Fitting a Helical Minibinder to a Bacterial Acetyltransferase

A protein surface built largely of beta strands poses a mixed chemical problem. A binder must cover nonpolar side chains while accommodating nearby charges and backbone groups, which are costly to remove from water unless they find new partners. The site studied here, on a bacterial GNAT family N-acetyltransferase, combined isoleucines and leucines with several glutamates.

The target sequence was: MTTEAPVFLLAPPQRDEADYLTRLCLRSKQHWGYDEKFMATCRDELTITSADFDRSRLMTARINGKIAGVVQLTINRQEENGKLSKLFVHPDYLHQGIGSALYQWAVTSARTQCVSALLVDADPNAEAFYIRQGAIRIGETPSESLPGRVLPLLLISLH

The starting design, a 64-residue minibinder with two helices, was: MSDEGLRRANRIFRSMLKYLQENRPKLSDEQLRRQYSQFFKAYLELLARFMDDDDDDGDDDDER

Folding the sequences together gives this model.
């Protein structure tokens, strides 16, 4: 057992890593205790495809060459807004600053694109994390995966 | 100063409304009304936040 946390680095993913990113997203979500039935309902939304590399901005955090986390940012330049579509950290690497670093990358990236705000349909288990980063809860939005479930709707204001 | 805060809040509010428009096919009329109400409350909160960022109130102190 090591006495120091591993150093992680941010690096963009390669297109052939899409399947690995999908598995990381599923593993991270499942860590919150969701059962297989629920996980099946959200598989499509957690899938990262090759097309996502063309229509969104992706960044990873890597430890010893292995992907430990991923963030997906979608920008709408015409409307000057964006969506933080995914932010997941592998369960073995939680609490090492990876989530915060990926979040900050997304914020910085959005600012360079003249975006005024990012919206997040947040898992309830992640809401506190976003609030600590400065996000504001602006309401609720229905879950597409499970009828009757609502998700926190959060806003990240980009000054 | 307060004009800039108002413009920022208004830009973000327009973005929230556009987001709602894009999601409109997924929402019932009741959900839509609830979302408009939520967004208006968020707009007022942003407006207050950006107006306080301007300064000259002087009642902000750092005694905490």
């Amino acid at each position: 057992m090591t006495t120091e946390a591993p150093v992680f680095l941010l690096a963009p993913p390669q297109r052939d890593e899409a399947d690995y990113l999908t598995r990381l997203c599923l593993r991270s979500k499942q860590h919150w205790g969701y059962d297989e039935k629920f996980m099946a309902t959200c598989r499509d939304e957690l899938t990262i495809t090759s097309a996502d590399f063309d229509r969104s901005r992706l960044m990873t955090a890597r430890i010893n060459g292995k992907i430990a986390g991923v963030v997906q940012l979608t920008i709408n330049r015409q409307e000057e807004n964006g969506k933080l579509s995914k932010l997941f950290v592998h369960p073995d690497y939680l609490h090492q600053g990876i989530g915060s670093a990926l979040y900050q990358w997304a914020v910085t990236s959005a600012r360079t694109q003249c975006v005024s705000a990012l919206l997040v349909d947040a898992d309830p288990n992640a809401e506190a994390f976003y609030i600590r980063q400065g996000a504001i809860r602006i309401g609720e939005t229905p879950s597409e995966s499970l009828p009757g479930r609502v998700l926190p709707l959060l806003l990240i204001s980009l000054h | 100063m307060s004009d800039e805060g108002l413009r920022r809040a208004n830009r973000i509010f327009r973005s929230m409304l556009k987001y709602l428009q894009e999601n409109r096919p997924k929402l019932s009329d009741e959900q839509l009304r609830r979302q408009y109400s939520q967004f208006f409350k968020a707009y007022l909160e942003l407006l207050a936040r950006f107006m306080d960022d301007d300064d000259d109130d002087g009642d902000d102190d750092d005694e905490r």

Every structure and outcome below was predicted by a computational model, and none was tested in the laboratory. Each mutant was compared with its parent, the best design up to that point, and its mutations were kept only if it became the new parent. Mutations always refer to the binder, and target residues are identified as such.

The first mutant combined L27Y, in the loop between the helices, with Q35N in helix 2. Neither original residue had assignable contacts, because the starting design could not be placed reliably. By the model, the mutant was more likely to bind, and it became the parent. Tyr27 lay against target Thr141 and Pro142 and hydrogen-bonded to the threonine, while both new residues hydrogen-bonded to the backbone of target Glu140. These directional bonds probably helped fix the pose, although the two contributions could not be separated.

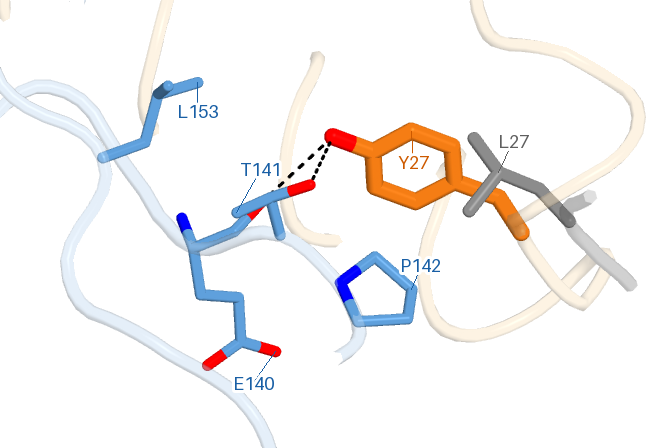
L27Y is shown with the old side chain in gray, the new one in orange, and target Glu140, Thr141, Pro142 and Leu153 in blue. The close-ups each come from a single predicted structure, whose polar contacts are dashed; the text follows the consensus of the predictions, so the two can differ.

K18R replaced a helix 1 lysine that rested on target Glu79. The predicted chance of binding stayed about the same. Arg18 formed a salt bridge with that glutamate, but exchanging one positive residue for another apparently added little.

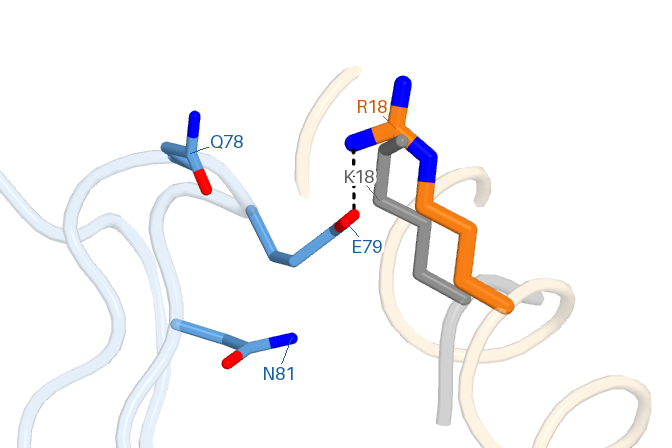
K18R is shown beside target Gln78, Glu79 and Asn81.

S15T and L46M were made together. Ser15 grazed target Glu80 and Asn81, and Leu46 lay against target Ile136. The model found this mutant about as likely to bind as its parent. Thr15 brushed target Asn81 and Leu119, and Met46 kept the isoleucine contact, consistent with two conservative exchanges.

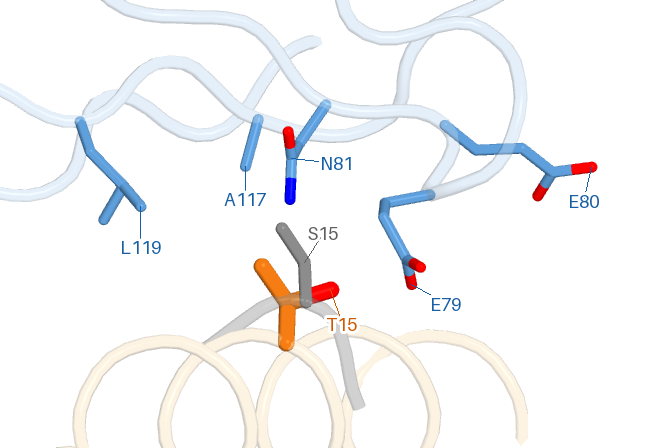
S15T appears with target Glu80, Asn81 and Leu119.

R64L altered the binder's C-terminal residue, which had no lasting contact with the target. The prediction hardly moved. Leu64 found no partner either, presumably being too far from the interface to matter.

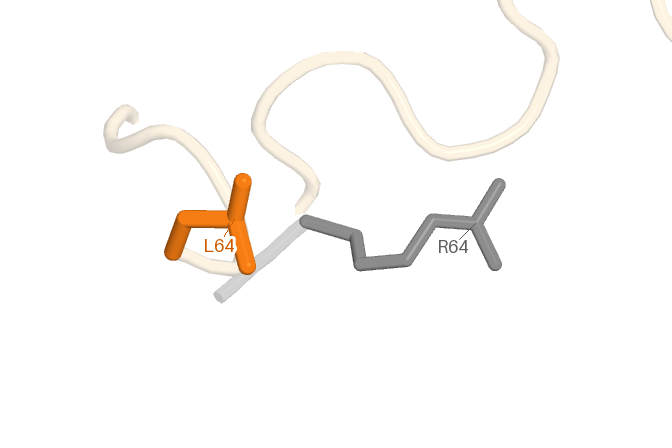
R64L is shown with the old binder laid onto the new pose and no target residue near enough to draw.

The next mutant paired R8Q with R34A. Arg8 had leaned on target His159, and Arg34 had formed a salt bridge with target Glu140. Binding was predicted to be about equally likely. Gln8 preserved the histidine contact, whereas Ala34 made no stable contact, suggesting that this salt bridge was dispensable.

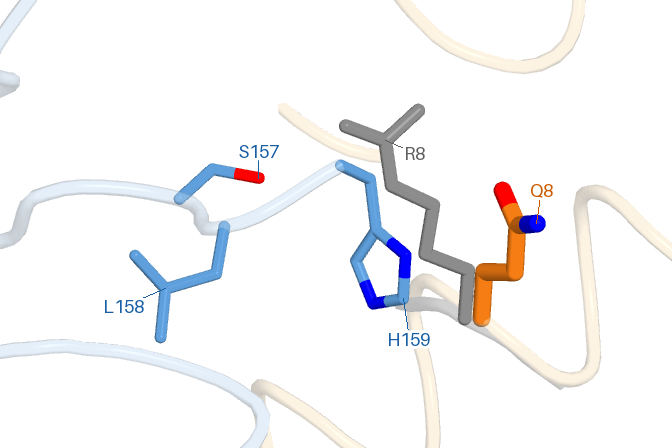
R8Q is drawn near target Ser157, Leu158 and His159.

R8I changed the same neighbor of target His159, while E22Q neutralized a glutamate lying against the like-charged target Glu79. Again the model registered no real difference. Ile8 and Gln22 kept those partners. Position 8 seemed tolerant, and removing the repulsion at position 22 brought no evident gain in this combination.

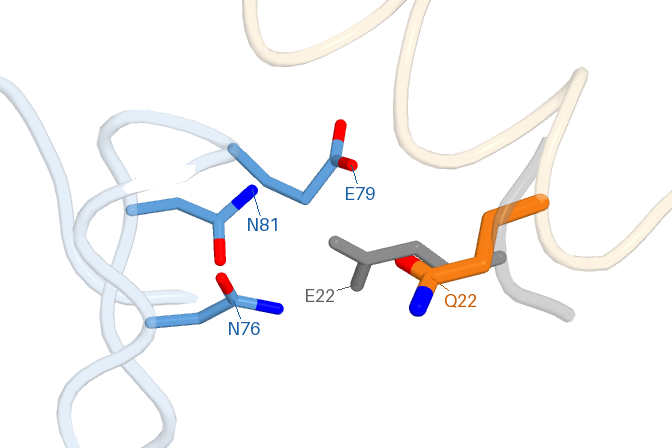
E22Q is shown with target Asn76, Glu79 and Asn81.

I12L was combined with K26Q. Ile12 sat among target Ser116, Ala117, Leu155 and Ser157, while Lys26 touched target Pro142 and paired with target Glu144. This mutant was less likely to bind, by the model. Leu12 retained only target Leu155 and Ser157, and Gln26 made glancing contacts with no salt bridge. Either the altered branching or the missing charge could have been responsible.

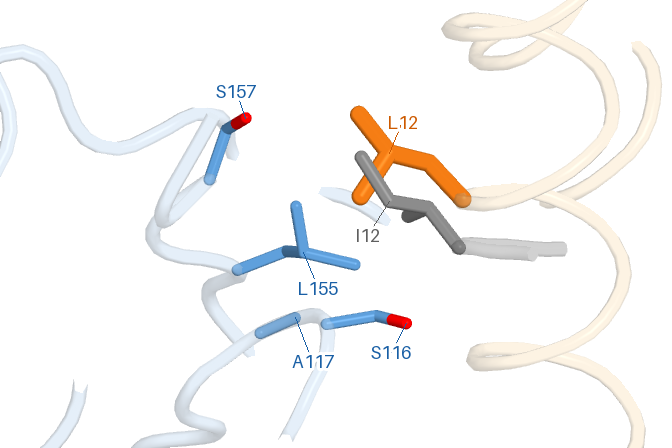
I12L appears among target Ser116, Ala117, Leu155 and Ser157.

S15A trimmed the serine near target Glu80 and Asn81, and N35L replaced the asparagine bonded to the backbone of target Glu140. The modelled likelihood of binding fell, and no reliable pose remained. A leucine side chain cannot form hydrogen bonds, so loss of the amide was a plausible cause, though it was not tested alone.

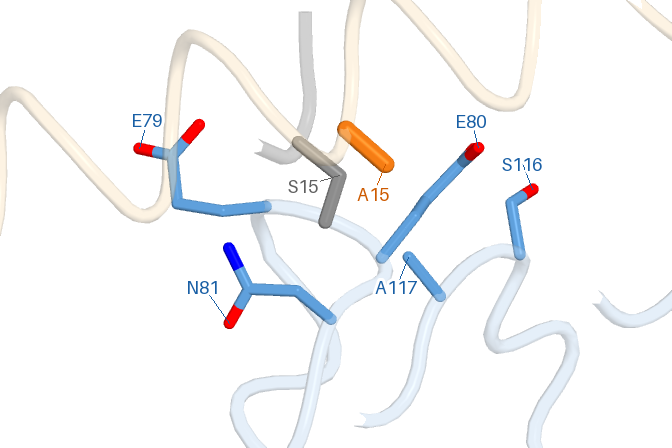
S15A is shown near target Glu79, Glu80, Asn81 and Ala117.

Q38I changed a helix 2 glutamine that lay over target Gly139. By the model, binding became far less likely. The binder could no longer be placed with confidence. Glycine leaves the target backbone exposed, and a flexible, neutral amide may have suited that surface better than a branched hydrocarbon.

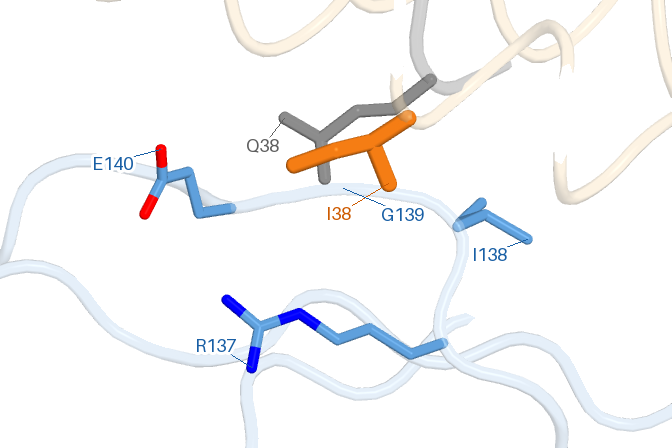
Q38I is drawn against target Arg137, Ile138, Gly139 and Glu140.

S15A, beside target Glu80 and Asn81, was then paired with A42L, at an alanine resting on target Ile138. The model rated this mutant far less likely to bind and gave it no dependable pose. One possible explanation was that leucine needed more room than the close approach of helix 2 allowed.

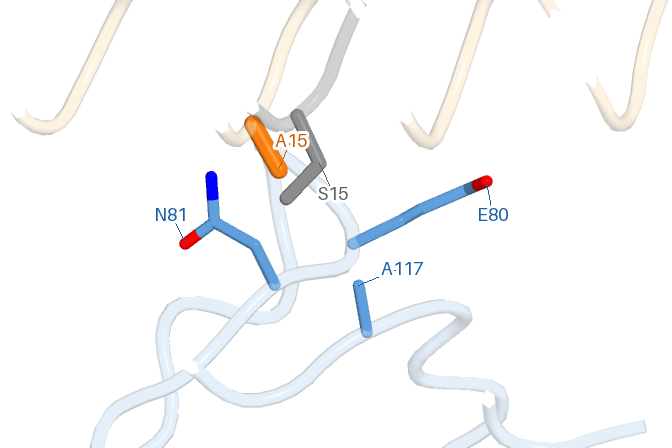
S15A appears beside target Glu80, Asn81 and Ala117.

Q38N with A42L altered the residues facing target Gly139 and Ile138, respectively. Binding was predicted to be less likely, and the pose was again uncertain. The shorter amide may have lost reach, or the leucine may have crowded the strand.

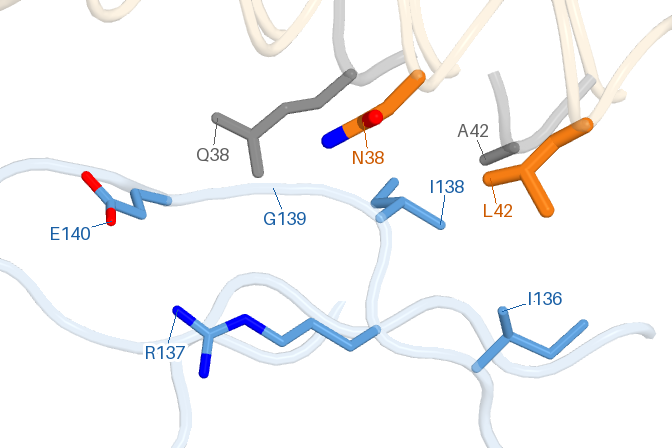
A42L and Q38N are shown along target Ile136 through Glu140.

K18N and Y27H replaced the lysine on target Glu79 and the tyrosine that engaged target Glu140, Thr141 and Pro142. The pair lowered the predicted chance of binding. Without a trustworthy pose the cause remained open, but histidine may have failed to match the reach of tyrosine, and asparagine removed a positive charge near an acidic loop.

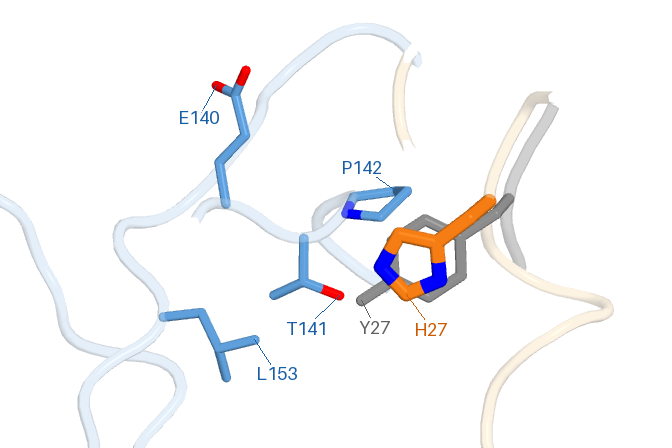
Y27H is drawn with target Glu140, Thr141, Pro142 and Leu153.

Another mutant joined S15A to E22R. In the parent, Ser15 only skimmed target Glu80 and Asn81, and Glu22 still faced target Glu79. The model judged the mutant more likely to bind, making it the new parent. Arg22 formed a salt bridge with target Glu79 and a hydrogen bond to target Asn81. Ala15 settled against target Glu80 and bonded through its backbone to target Asn81. Turning repulsion into attraction was a reasonable explanation, since the mutant with neutral Gln22 had gained nothing, but the closer fit of Ala15 may also have contributed.

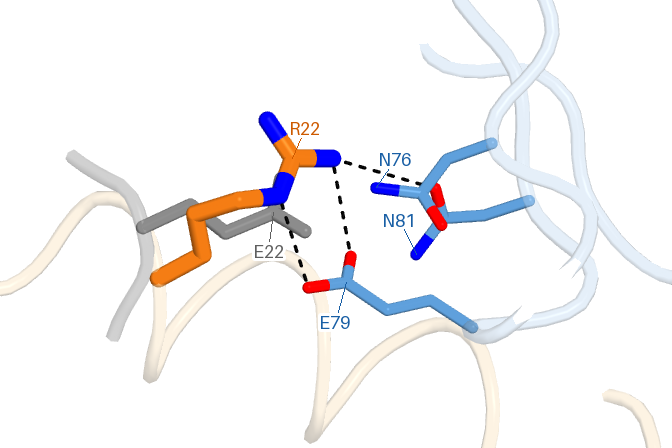
E22R is shown beside target Asn76, Glu79 and Asn81.

On this parent, Q38Y and A42L enlarged two residues touching target Ile138, with Gln38 also covering target Gly139. The result was less likely to bind, by the model. Tyr38 kept both contacts, but Leu42 only brushed the target, and binder Ile12 and Phe39 lost their hold on target Leu155 and Leu153, respectively. The added bulk may have propped the helices away from the sheet.

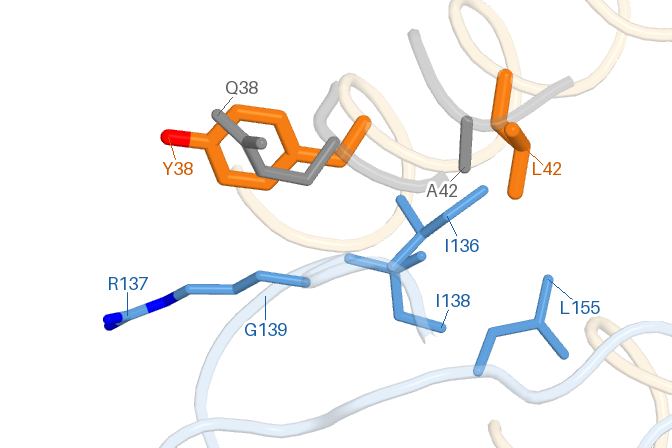
Q38Y and A42L appear with target Ile136, Ile138, Gly139 and Leu155.

I12G and F39A cut back two hydrophobic residues. Ile12 had contacted target Ser116, Leu155 and Ser157, and Phe39 had contacted target Ile138 and Leu153. Predicted binding became less likely. Both replacements made only faint contact and the binder shifted, probably because too little nonpolar surface remained to seat it as before.

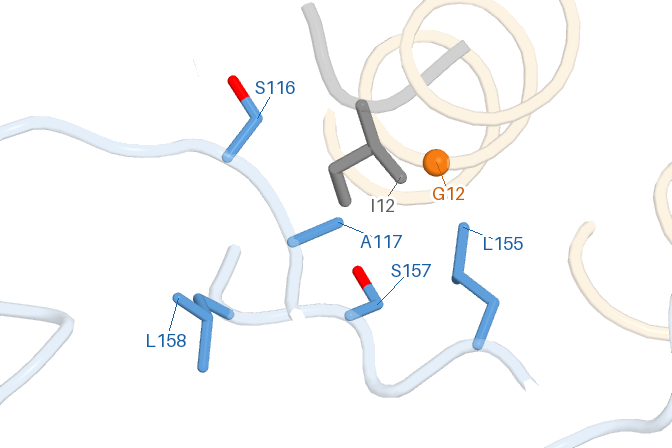
I12G is shown near target Ser116, Leu155 and Ser157.

E45D shortened a glutamate that just reached target Ile136. The model's assessment was essentially unchanged. Asp45 had no persistent contact, suggesting that the original touch had been worth little.

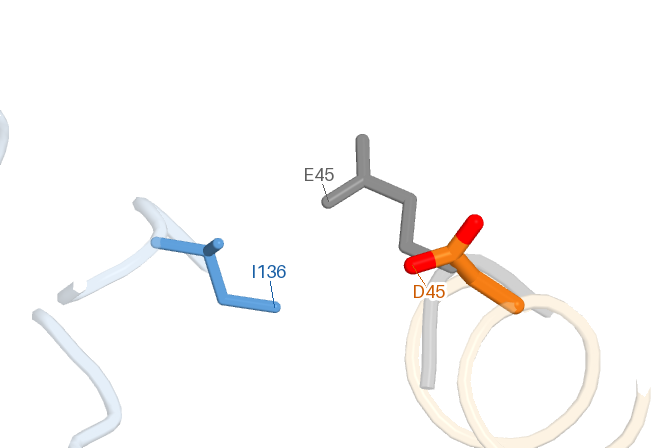
E45D is drawn beside target Ile136.

I12Y and Q38E replaced the isoleucine on target Ser116, Leu155 and Ser157 and the glutamine on target Ile138 and Gly139. By the model, this mutant was far less likely to bind. Yet Tyr12 gained hydrogen bonds to target Ser157 and the backbone of target His159, while Glu38 paired with target Arg137 and bonded to the backbone of target Gly139. These contacts did not explain the decline, although the cost of stripping water from polar groups may have played a part.

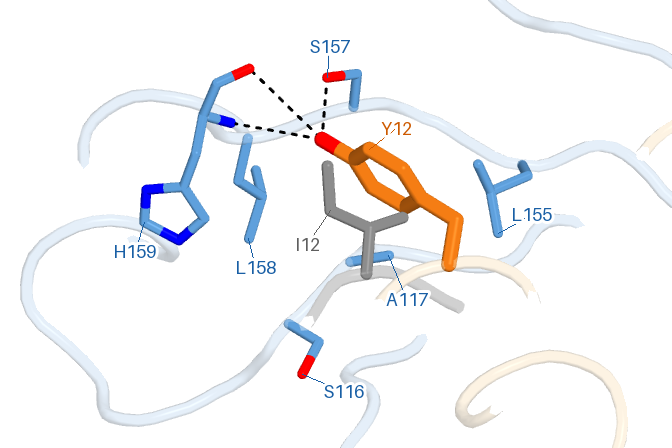
I12Y appears with target Ala117, Leu155, Ser157 and His159.

Q31E and E45P changed two lightly engaged residues of helix 2, the first near target Pro142 and Val150 and the second near target Ile136. The computed likelihood of binding dropped. Glu31 rested on target Pro142, whereas Pro45 had no stable partner. Proline lacks the backbone hydrogen needed within a helix and may have distorted it, though the new charge could not be excluded.

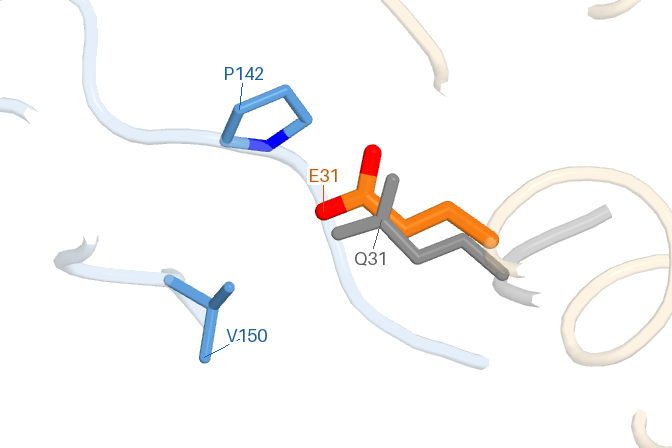
Q31E is shown with target Pro142 and Val150.

L46V shortened a leucine in marginal contact with target Ile136, Leu155 and Ser157. The mutant was more likely to bind, by the model, and became the parent. Val46 itself only grazed target Ile136 and Leu155, so its contacts offered no clear reason. Elsewhere, binder Arg11 gained a salt bridge with target Glu80 and binder Asn35 met target Gly139, while some packing by binder Arg8, Gln38 and Phe39 was lost. The helices may have settled slightly differently.

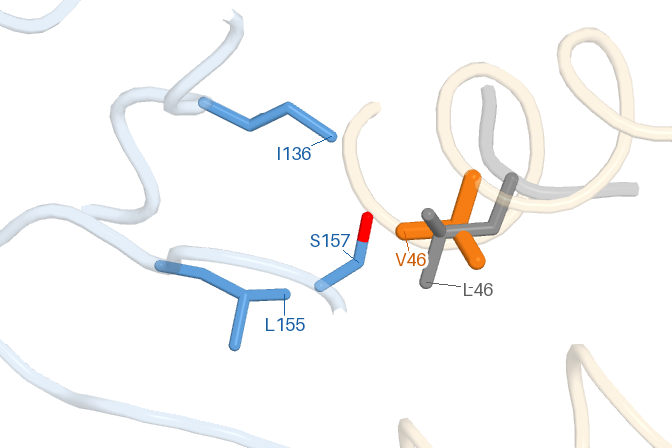
L46V is drawn near target Ile136, Leu155 and Ser157.

This mutant was the best design overall. It carried S15A, E22R, L27Y, Q35N and L46V, had a confidently predicted interface, and was far more likely to bind than the starting design, by the model.

Its sequence was: MSDEGLRRANRIFRAMLKYLQRNRPKYSDEQLRRNYSQFFKAYLEVLARFMDDDDDDGDDDDER

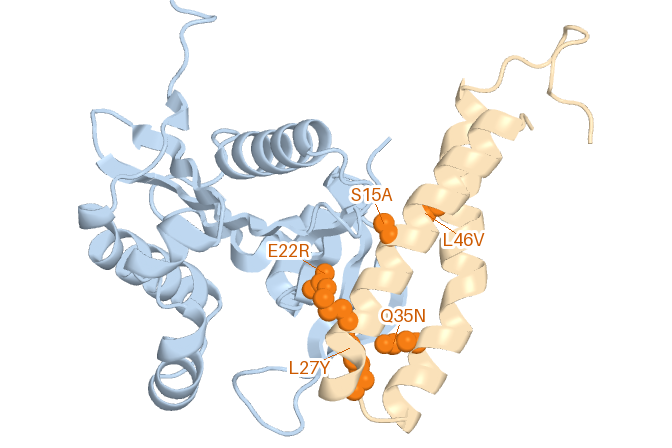
The final complex is shown with the target in pale blue, the binder in pale orange, and side chains that differ from the start as orange spheres.

For this target, the predictions favored a closely fitted hydrophobic center with polar anchors around it. Binder Ile12, Met16, Phe39 and Ala42 covered the patch around target Ile138 and Leu155, with the compact Val46 at its margin. Tyr27 and Asn35 supplied hydrogen bonds to target Thr141 and the backbone of target Glu140, and the neutral, flexible Gln38 lay alongside. Near target Glu79 and Glu80, the preferred design offered positive Arg22 and Arg11 with a small Ala15.

Positions 8, 34 and 64 appeared forgiving. The predictions argued against isoleucine at position 38 and, less conclusively because the mutations came in pairs, against other replacements of Gln38, reshaping Ile12, shrinking Phe39, enlarging Ala42, giving up Tyr27 or Asn35, and placing proline in helix 2. They favored preserving that fit over simply adding salt bridges and hydrogen bonds.